The target is DNA transformation protein.

Target sequence: MPAIKAFLEHVLEKLTSLGPVTGRSMFGGFGVFHDEEMFGLISNDVLYLKADDSNREDYLSRGSSQYKPMPYFRVPDDVFENSEDLSRWAQKSVAIAHAPPKKKK

Starting nanobody, numbered sequentially along its chain: QVQLQESGGGLVQPGGSLRLSCAASGFTGKIYASSWVRQAPGEGREWVSFIFERTGETYYADSVKGRFTIARDNVKNTLYLLMDSLKSDDTAVYYCAKHVSSRLDTGEEYWGQGTQVTVSS

The predicted pose of the binder on its target:
């Protein structure tokens, strides 16, 4: 299992500016968490970030695929390679993940 | 030892309903996510529904959205899938899966043995 963690560690290093970011095993890959809220997902060494109506078009306009059925979208390669851009996009996802749940669950 | 046991499957006519249960025991770590996955004959596995245990936030595949509901009973440590308006395309073996909190390199996914759902007239 050590080889599959290398990408997670790489992502966590890129996102240190967001504060307490951690990874946990999920779906044969990793969930990426800020505190207790999952804002990202890693599957097959691809990072997906949480989106809602406020930022979904940023991903769709780049042709990013969704990790169905969950609202996580593939980070474009140019965004991923630029740590400052990645942090900016991820900060939106962190905010979305921390938004209060809808009143009906 | 960890055990997941699905039940509640069976033969049902189109438009019918079923409730699947997944009883969990033997977990020593914290379960942070649970899901239902199905596999039809000759096909790959499809994630049907997912729930985060801390927040209760749920997600559904487009193919079942509006017809299926994932729910849990934290006292009984039991996960449910309420299935309404069943179609022949829903015929599959349904598995529950649980994701246990652990060290980053030792996270665990646990799977049940599955319960058969058959939708046929």
């Amino acid at each position: 299992m050590p080889a599959i963690k290398a990408f997670l560690e790489h992502v966590l290093e890129k996102l240190t500016s967001l504060g307490p970011v951690t990874g946990r095993s999920m779906f044969g890959g990793f969930g990426v968490f800020h505190d207790e809220e999952m804002f990202g997902l890693i599957s097959n060494d691809v990072l997906y970030l949480k989106a809602d109506d406020s930022n979904r078009e940023d991903y769709l306009s780049r042709g990013s695929s969704q990790y169905k059925p969950m609202p996580y979208f593939r980070v474009p390669d140019d965004v991923f390679e630029n740590s400052e851009d990645l942090s900016r996009w991820a900060q939106k996802s962190v905010a979305i993940a921390h938004a209060p749940p809808k009143k009906k669950k | 030892q960890v055990q997941l046991q699905e039940s509640g499957g069976g033969l049902v006519q189109p438009g019918g309903s079923l409730r699947l249960s997944c009883a969990a025991s033997g977990f020593t770590g914290k379960i942070y996510a649970s899901s239902w996955v199905r596999q039809a004959p000759g096909e790959g596995r499809e994630w049907v529904s997912f729930i985060f245990e801390r927040t209760g936030e749920t997600y559904y595949a487009d193919s079942v959205k509006g017809r299926f509901t994932i729910a849990r009973d934290n006292v009984k440590n039991t996960l449910y899938l309420l299935m309404d308006s069943l179609k022949s395309d829903d015929t599959a073996v349904y598995y529950c899966a649980k994701h246990v909190s652990s060290r980053l390199d030792t996270g665990e996914e646990y799977w049940g043995q599955g319960t058969q759902v058959t939708v046929s007239s």

All structures and binding outcomes here are predictions from modelled complexes, not measurements.

Problem: The first trial makes F50E in the starting design, the current lead. The binder's F50, in CDR2, rests against target F27 and M70. How does binding compare after the mutation?

Solution: It is predicted to be worse, and no reliable pose emerges. This greasy patch probably tolerates polar groups poorly, and burying a carboxylate is costly.

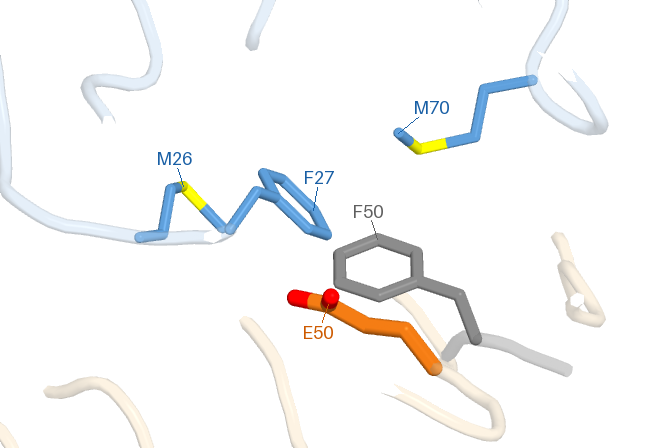
F50E beside target M26, F27 and M70, with the old side chain gray, the new one orange and target residues blue. Each close-up shows one of several predicted models, with close polar atoms joined by dashes; a bond that most other predictions lack is treated as absent in the text.

Problem: E57Y replaces a CDR2 glutamate that forms a salt bridge with target K50. Does it reduce the binder's hold?

Solution: Yes, the predicted hold is reduced. The variant cannot be placed with confidence, perhaps because neutral tyrosine cannot balance the lysine's charge.

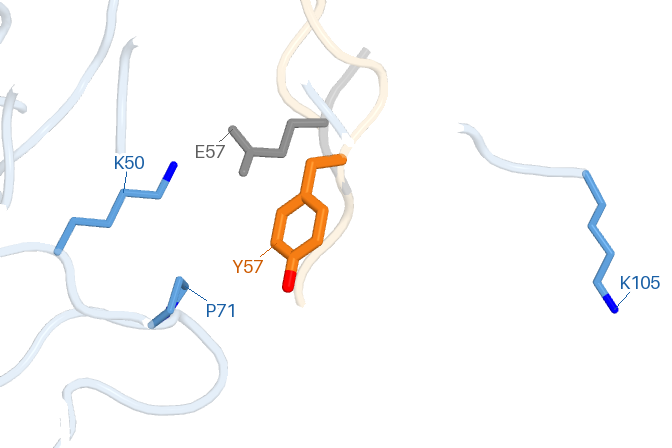
E57Y with target K50, P71 and K105.

Problem: Y32D removes a CDR1 ring that lies against target R24, M26 and F33. Is binding tighter, looser or the same?

Solution: About the same, as modelled, so Y32 stays. The pose shifts, D32 forms a salt bridge with target R24, and binder W47 and E109 gain contact with target Y67 and M26, respectively. These gains may offset the lost ring packing.

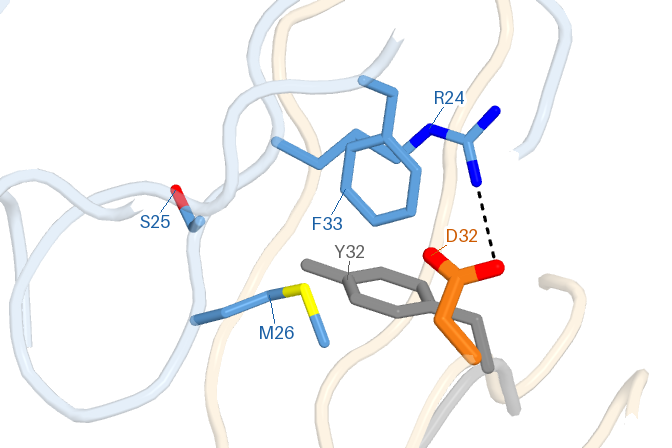
Y32D with target R24, S25, M26 and F33.

Problem: R54Y changes a CDR2 arginine that leans on target E37 and pairs with its charge. Is this a help, a hindrance or neither?

Solution: A hindrance to predicted binding, with the pose left uncertain. The target's glutamate probably prefers a positive partner to a neutral ring.

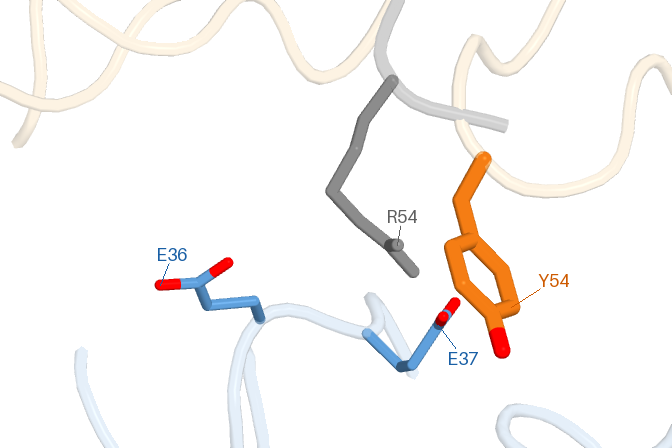
R54Y with target E36 and E37.

Problem: The binder's E109, in CDR3, touches target F27 and hydrogen-bonds to the backbone of F27 and G28. Would E109W disrupt binding?

Solution: Yes, binding is expected to weaken, and no dependable complex is found. Tryptophan is bulky and cannot accept hydrogen bonds as a carboxylate does, which likely matters at this target loop.

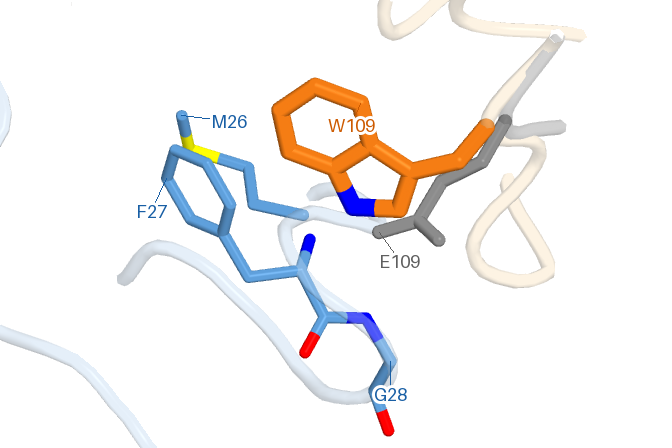
E109W laid onto the earlier design's pose, with target M26, F27 and G28.

Problem: D105G removes a CDR3 side chain that has no consistent contact with the target. Is the change favourable?

Solution: Yes, it is predicted to be favourable, and D105G enters the current lead. The glycine makes no lasting contact either, so contacts do not explain the gain. Added backbone freedom or the loss of a negative charge might contribute.

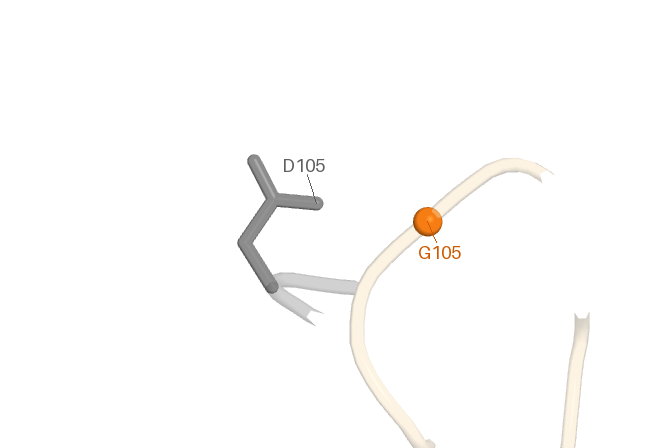
D105G, with the old binder laid onto the new pose.

Problem: S101Y enlarges a CDR3 serine that only grazes target R24, F33 and E36. How does the variant compare with the current lead?

Solution: It is predicted to bind better, and S101Y is carried forward with D105G. The tyrosine packs against those same residues, and the backbone of binder R103 gains a hydrogen bond to target R24. The ring probably fills space that serine leaves empty.

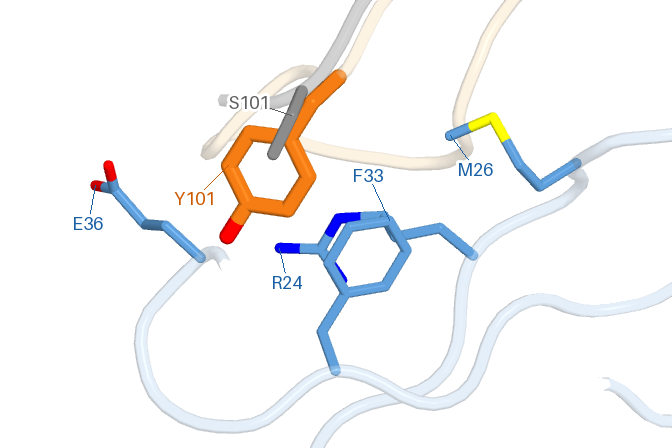
S101Y with target R24, M26, F33 and E36.

Problem: In the current lead, F52 of CDR2 sits against target P71 and Y72. Does F52D loosen the binder's hold?

Solution: Yes, the computed hold is far weaker, and no trustworthy pose remains. A short, charged side chain seems a poor substitute for a ring against proline and tyrosine.

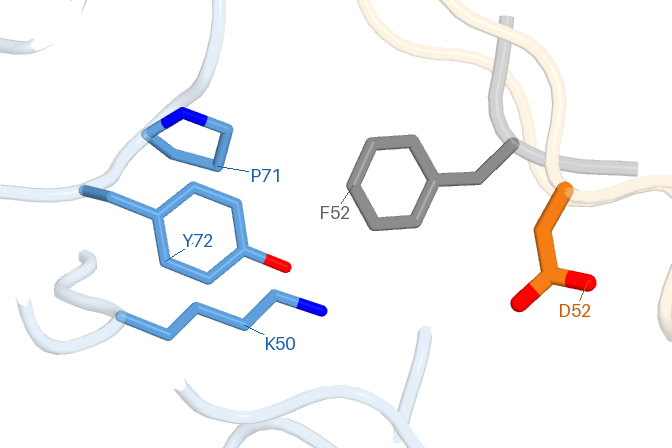
F52D with target K50, P71 and Y72.

Problem: V100A trims a CDR3 valine that just brushes target M26. What is the verdict: tighter, looser or the same?

Solution: Much looser, by prediction. Alanine makes no stable target contact. Elsewhere, binder Y32 loses its hydrogen bond to target E37, and binder A33 and F50 lose contact with target F27 and P69, respectively. The valine may brace the binding loops from within.

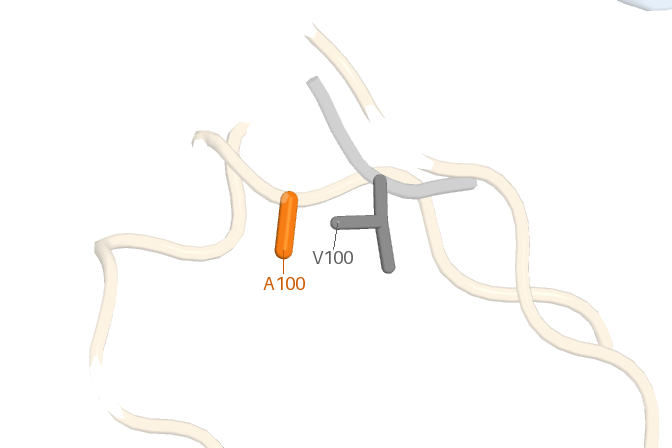
V100A in close-up, with no target residue near enough to draw.

Problem: E108Q neutralizes a CDR3 glutamate in faint contact with target S25. Does it help binding, hinder it or do neither?

Solution: Neither, really, in the model, so E108 stays. Glutamine skims S25 just as lightly, suggesting that this charge matters little.

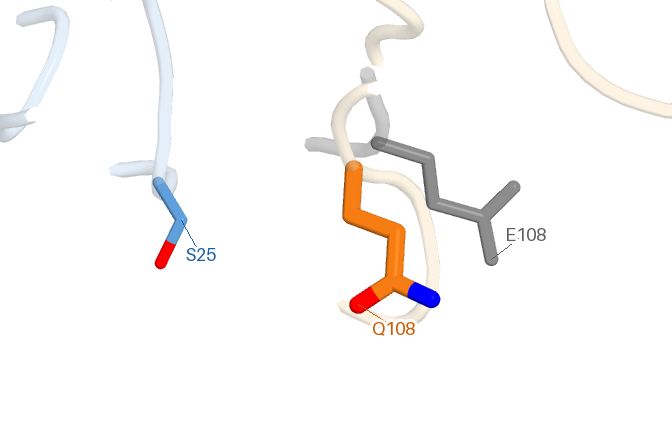
E108Q with target S25.

Problem: A33L lengthens a CDR1 side chain that touches target F27. Would it disrupt binding?

Solution: No, predicted binding looks about unchanged, and A33 is kept. Leucine reaches target M70 as well as F27, and binder Y101 gains a hydrogen bond to target T22. However, the hydrogen bonds from binder Y32 to target E37 and from binder E109 to the target's G28 backbone disappear. Gains and losses plausibly cancel.

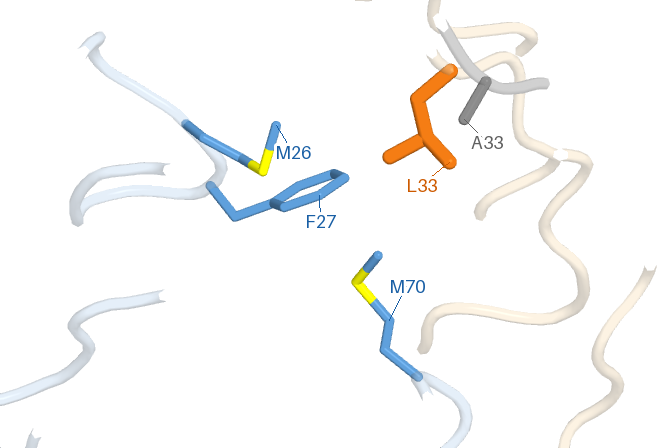
A33L with target M26, F27 and M70.

Problem: E109I replaces the CDR3 glutamate that lies on target F27 and hydrogen-bonds to the F27 and G28 backbone. Is this a favourable mutation?

Solution: No, it is predicted to be strongly unfavourable, with no convincing pose. Like tryptophan, isoleucine offers no side-chain acceptor, and hydrophobic bulk apparently cannot make up for that.

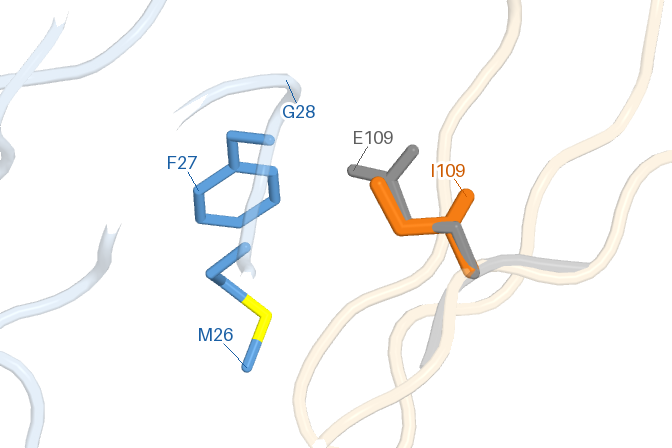
E109I laid onto the earlier design's pose, with target M26, F27 and G28.

Problem: The binder's R54 now hydrogen-bonds to the backbone of target A97 and A99, besides its packing and salt bridge with target E37. Following R54W, how does binding compare with the current lead's?

Solution: It is computed to be far worse, and the binder's placement is unresolved. As with tyrosine, an aromatic side chain probably cannot stand in for arginine's charge and hydrogen-bond donors.

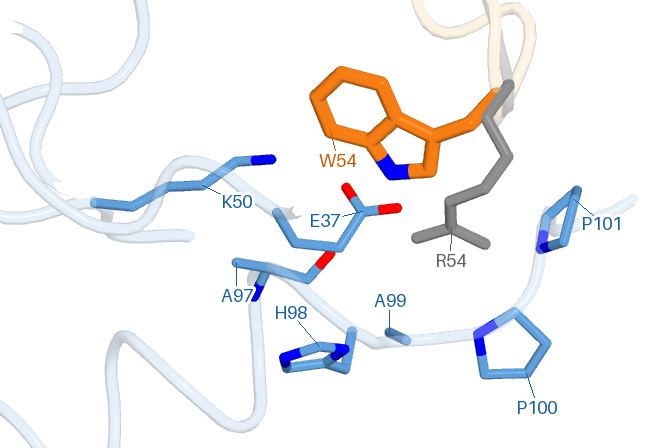
R54W laid onto the earlier design's pose, with target E37, K50 and A97 through P101.

Problem: Y59R replaces a CDR2 tyrosine that rests on target P69 and P71. Does it weaken the hold on the target?

Solution: Yes, the expected hold is greatly reduced, and no clear pose is found. Prolines pack well against aromatic faces, which a flexible, charged arginine likely imitates poorly.

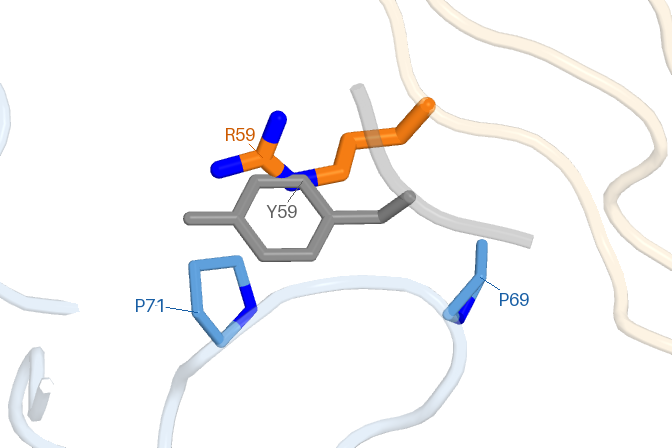
Y59R with target P69 and P71.

Problem: E109D shortens the CDR3 acid that contacts target F27 and hydrogen-bonds to the F27 and G28 backbone. Tighter, looser or the same?

Solution: Tighter, by prediction, and E109D joins the current lead. Aspartate keeps those contacts and also packs against target M26. The gain comes despite losing binder E57's salt bridge to target K50 and binder R103's backbone hydrogen bond to target R24. The shorter side chain may draw the loop closer while preserving the carboxylate that tryptophan and isoleucine lack.

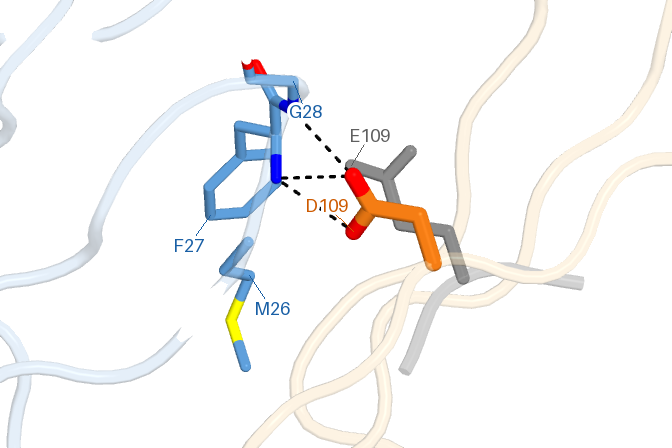
E109D with target M26, F27 and G28.

Problem: F50Y adds a hydroxyl to the CDR2 ring nestled against target F27, P69 and M70. Is it a help, a hindrance or neither?

Solution: A predicted hindrance, so F50 stays. Tyrosine keeps the same partners and binder R103 regains its backbone hydrogen bond to target R24, but binder W47 loses contact with target P69. As with glutamate, a polar group seems unwelcome here.

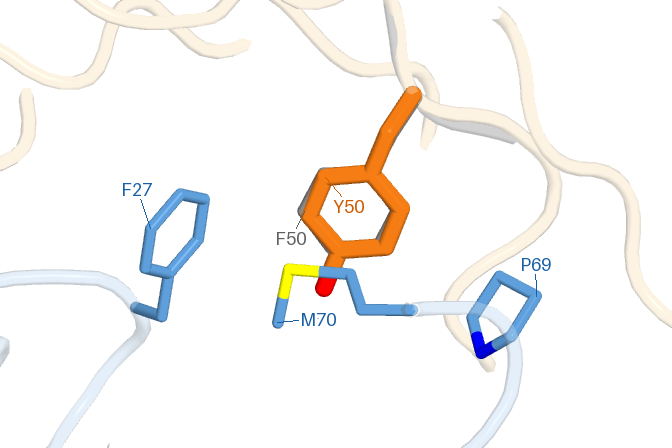
F50Y with target F27, P69 and M70.

The best design overall is D105G+S101Y+E109D, predicted to bind far better than the start and modelled with a confident interface.

Final sequence: QVQLQESGGGLVQPGGSLRLSCAASGFTGKIYASSWVRQAPGEGREWVSFIFERTGETYYADSVKGRFTIARDNVKNTLYLLMDSLKSDDTAVYYCAKHVYSRLGTGEDYWGQGTQVTVSS

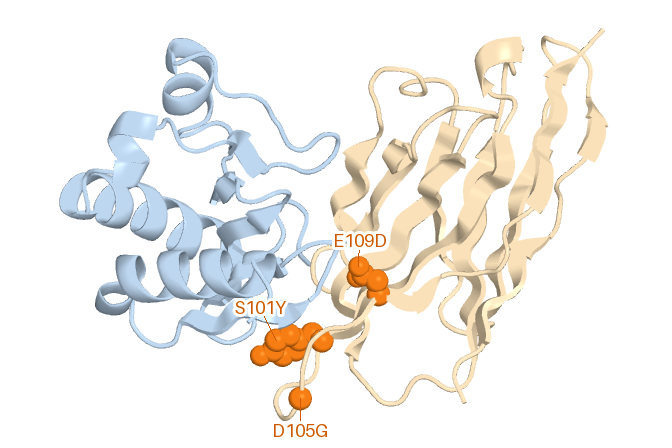
The final complex, with the target pale blue, the binder pale orange and side chains that differ from the start as orange spheres.

What does this target want from a binder? Around its M26–G28 loop, the predictions favour a carboxylate at binder position 109 to engage the backbone, preferably aspartate. Against target F27 and the P69–Y72 stretch, they favour aromatic rings at binder positions 50, 52 and 59, with phenylalanine preferred to tyrosine at 50. They also favour tyrosine at 101 to cover target R24, F33 and E36, and arginine at 54 to pair with target E37. Within CDR3, valine at 100 and glycine at 105 do better than the alternatives tried, possibly by shaping the loop.

The substitutions tried at binder positions 32, 33 and 108 make little computed difference. The predictions argue against charges replacing the rings at 50, 52 and 59, aromatics replacing the charges at 54 and 57, hydrophobic residues at 109, and trimming V100 to alanine.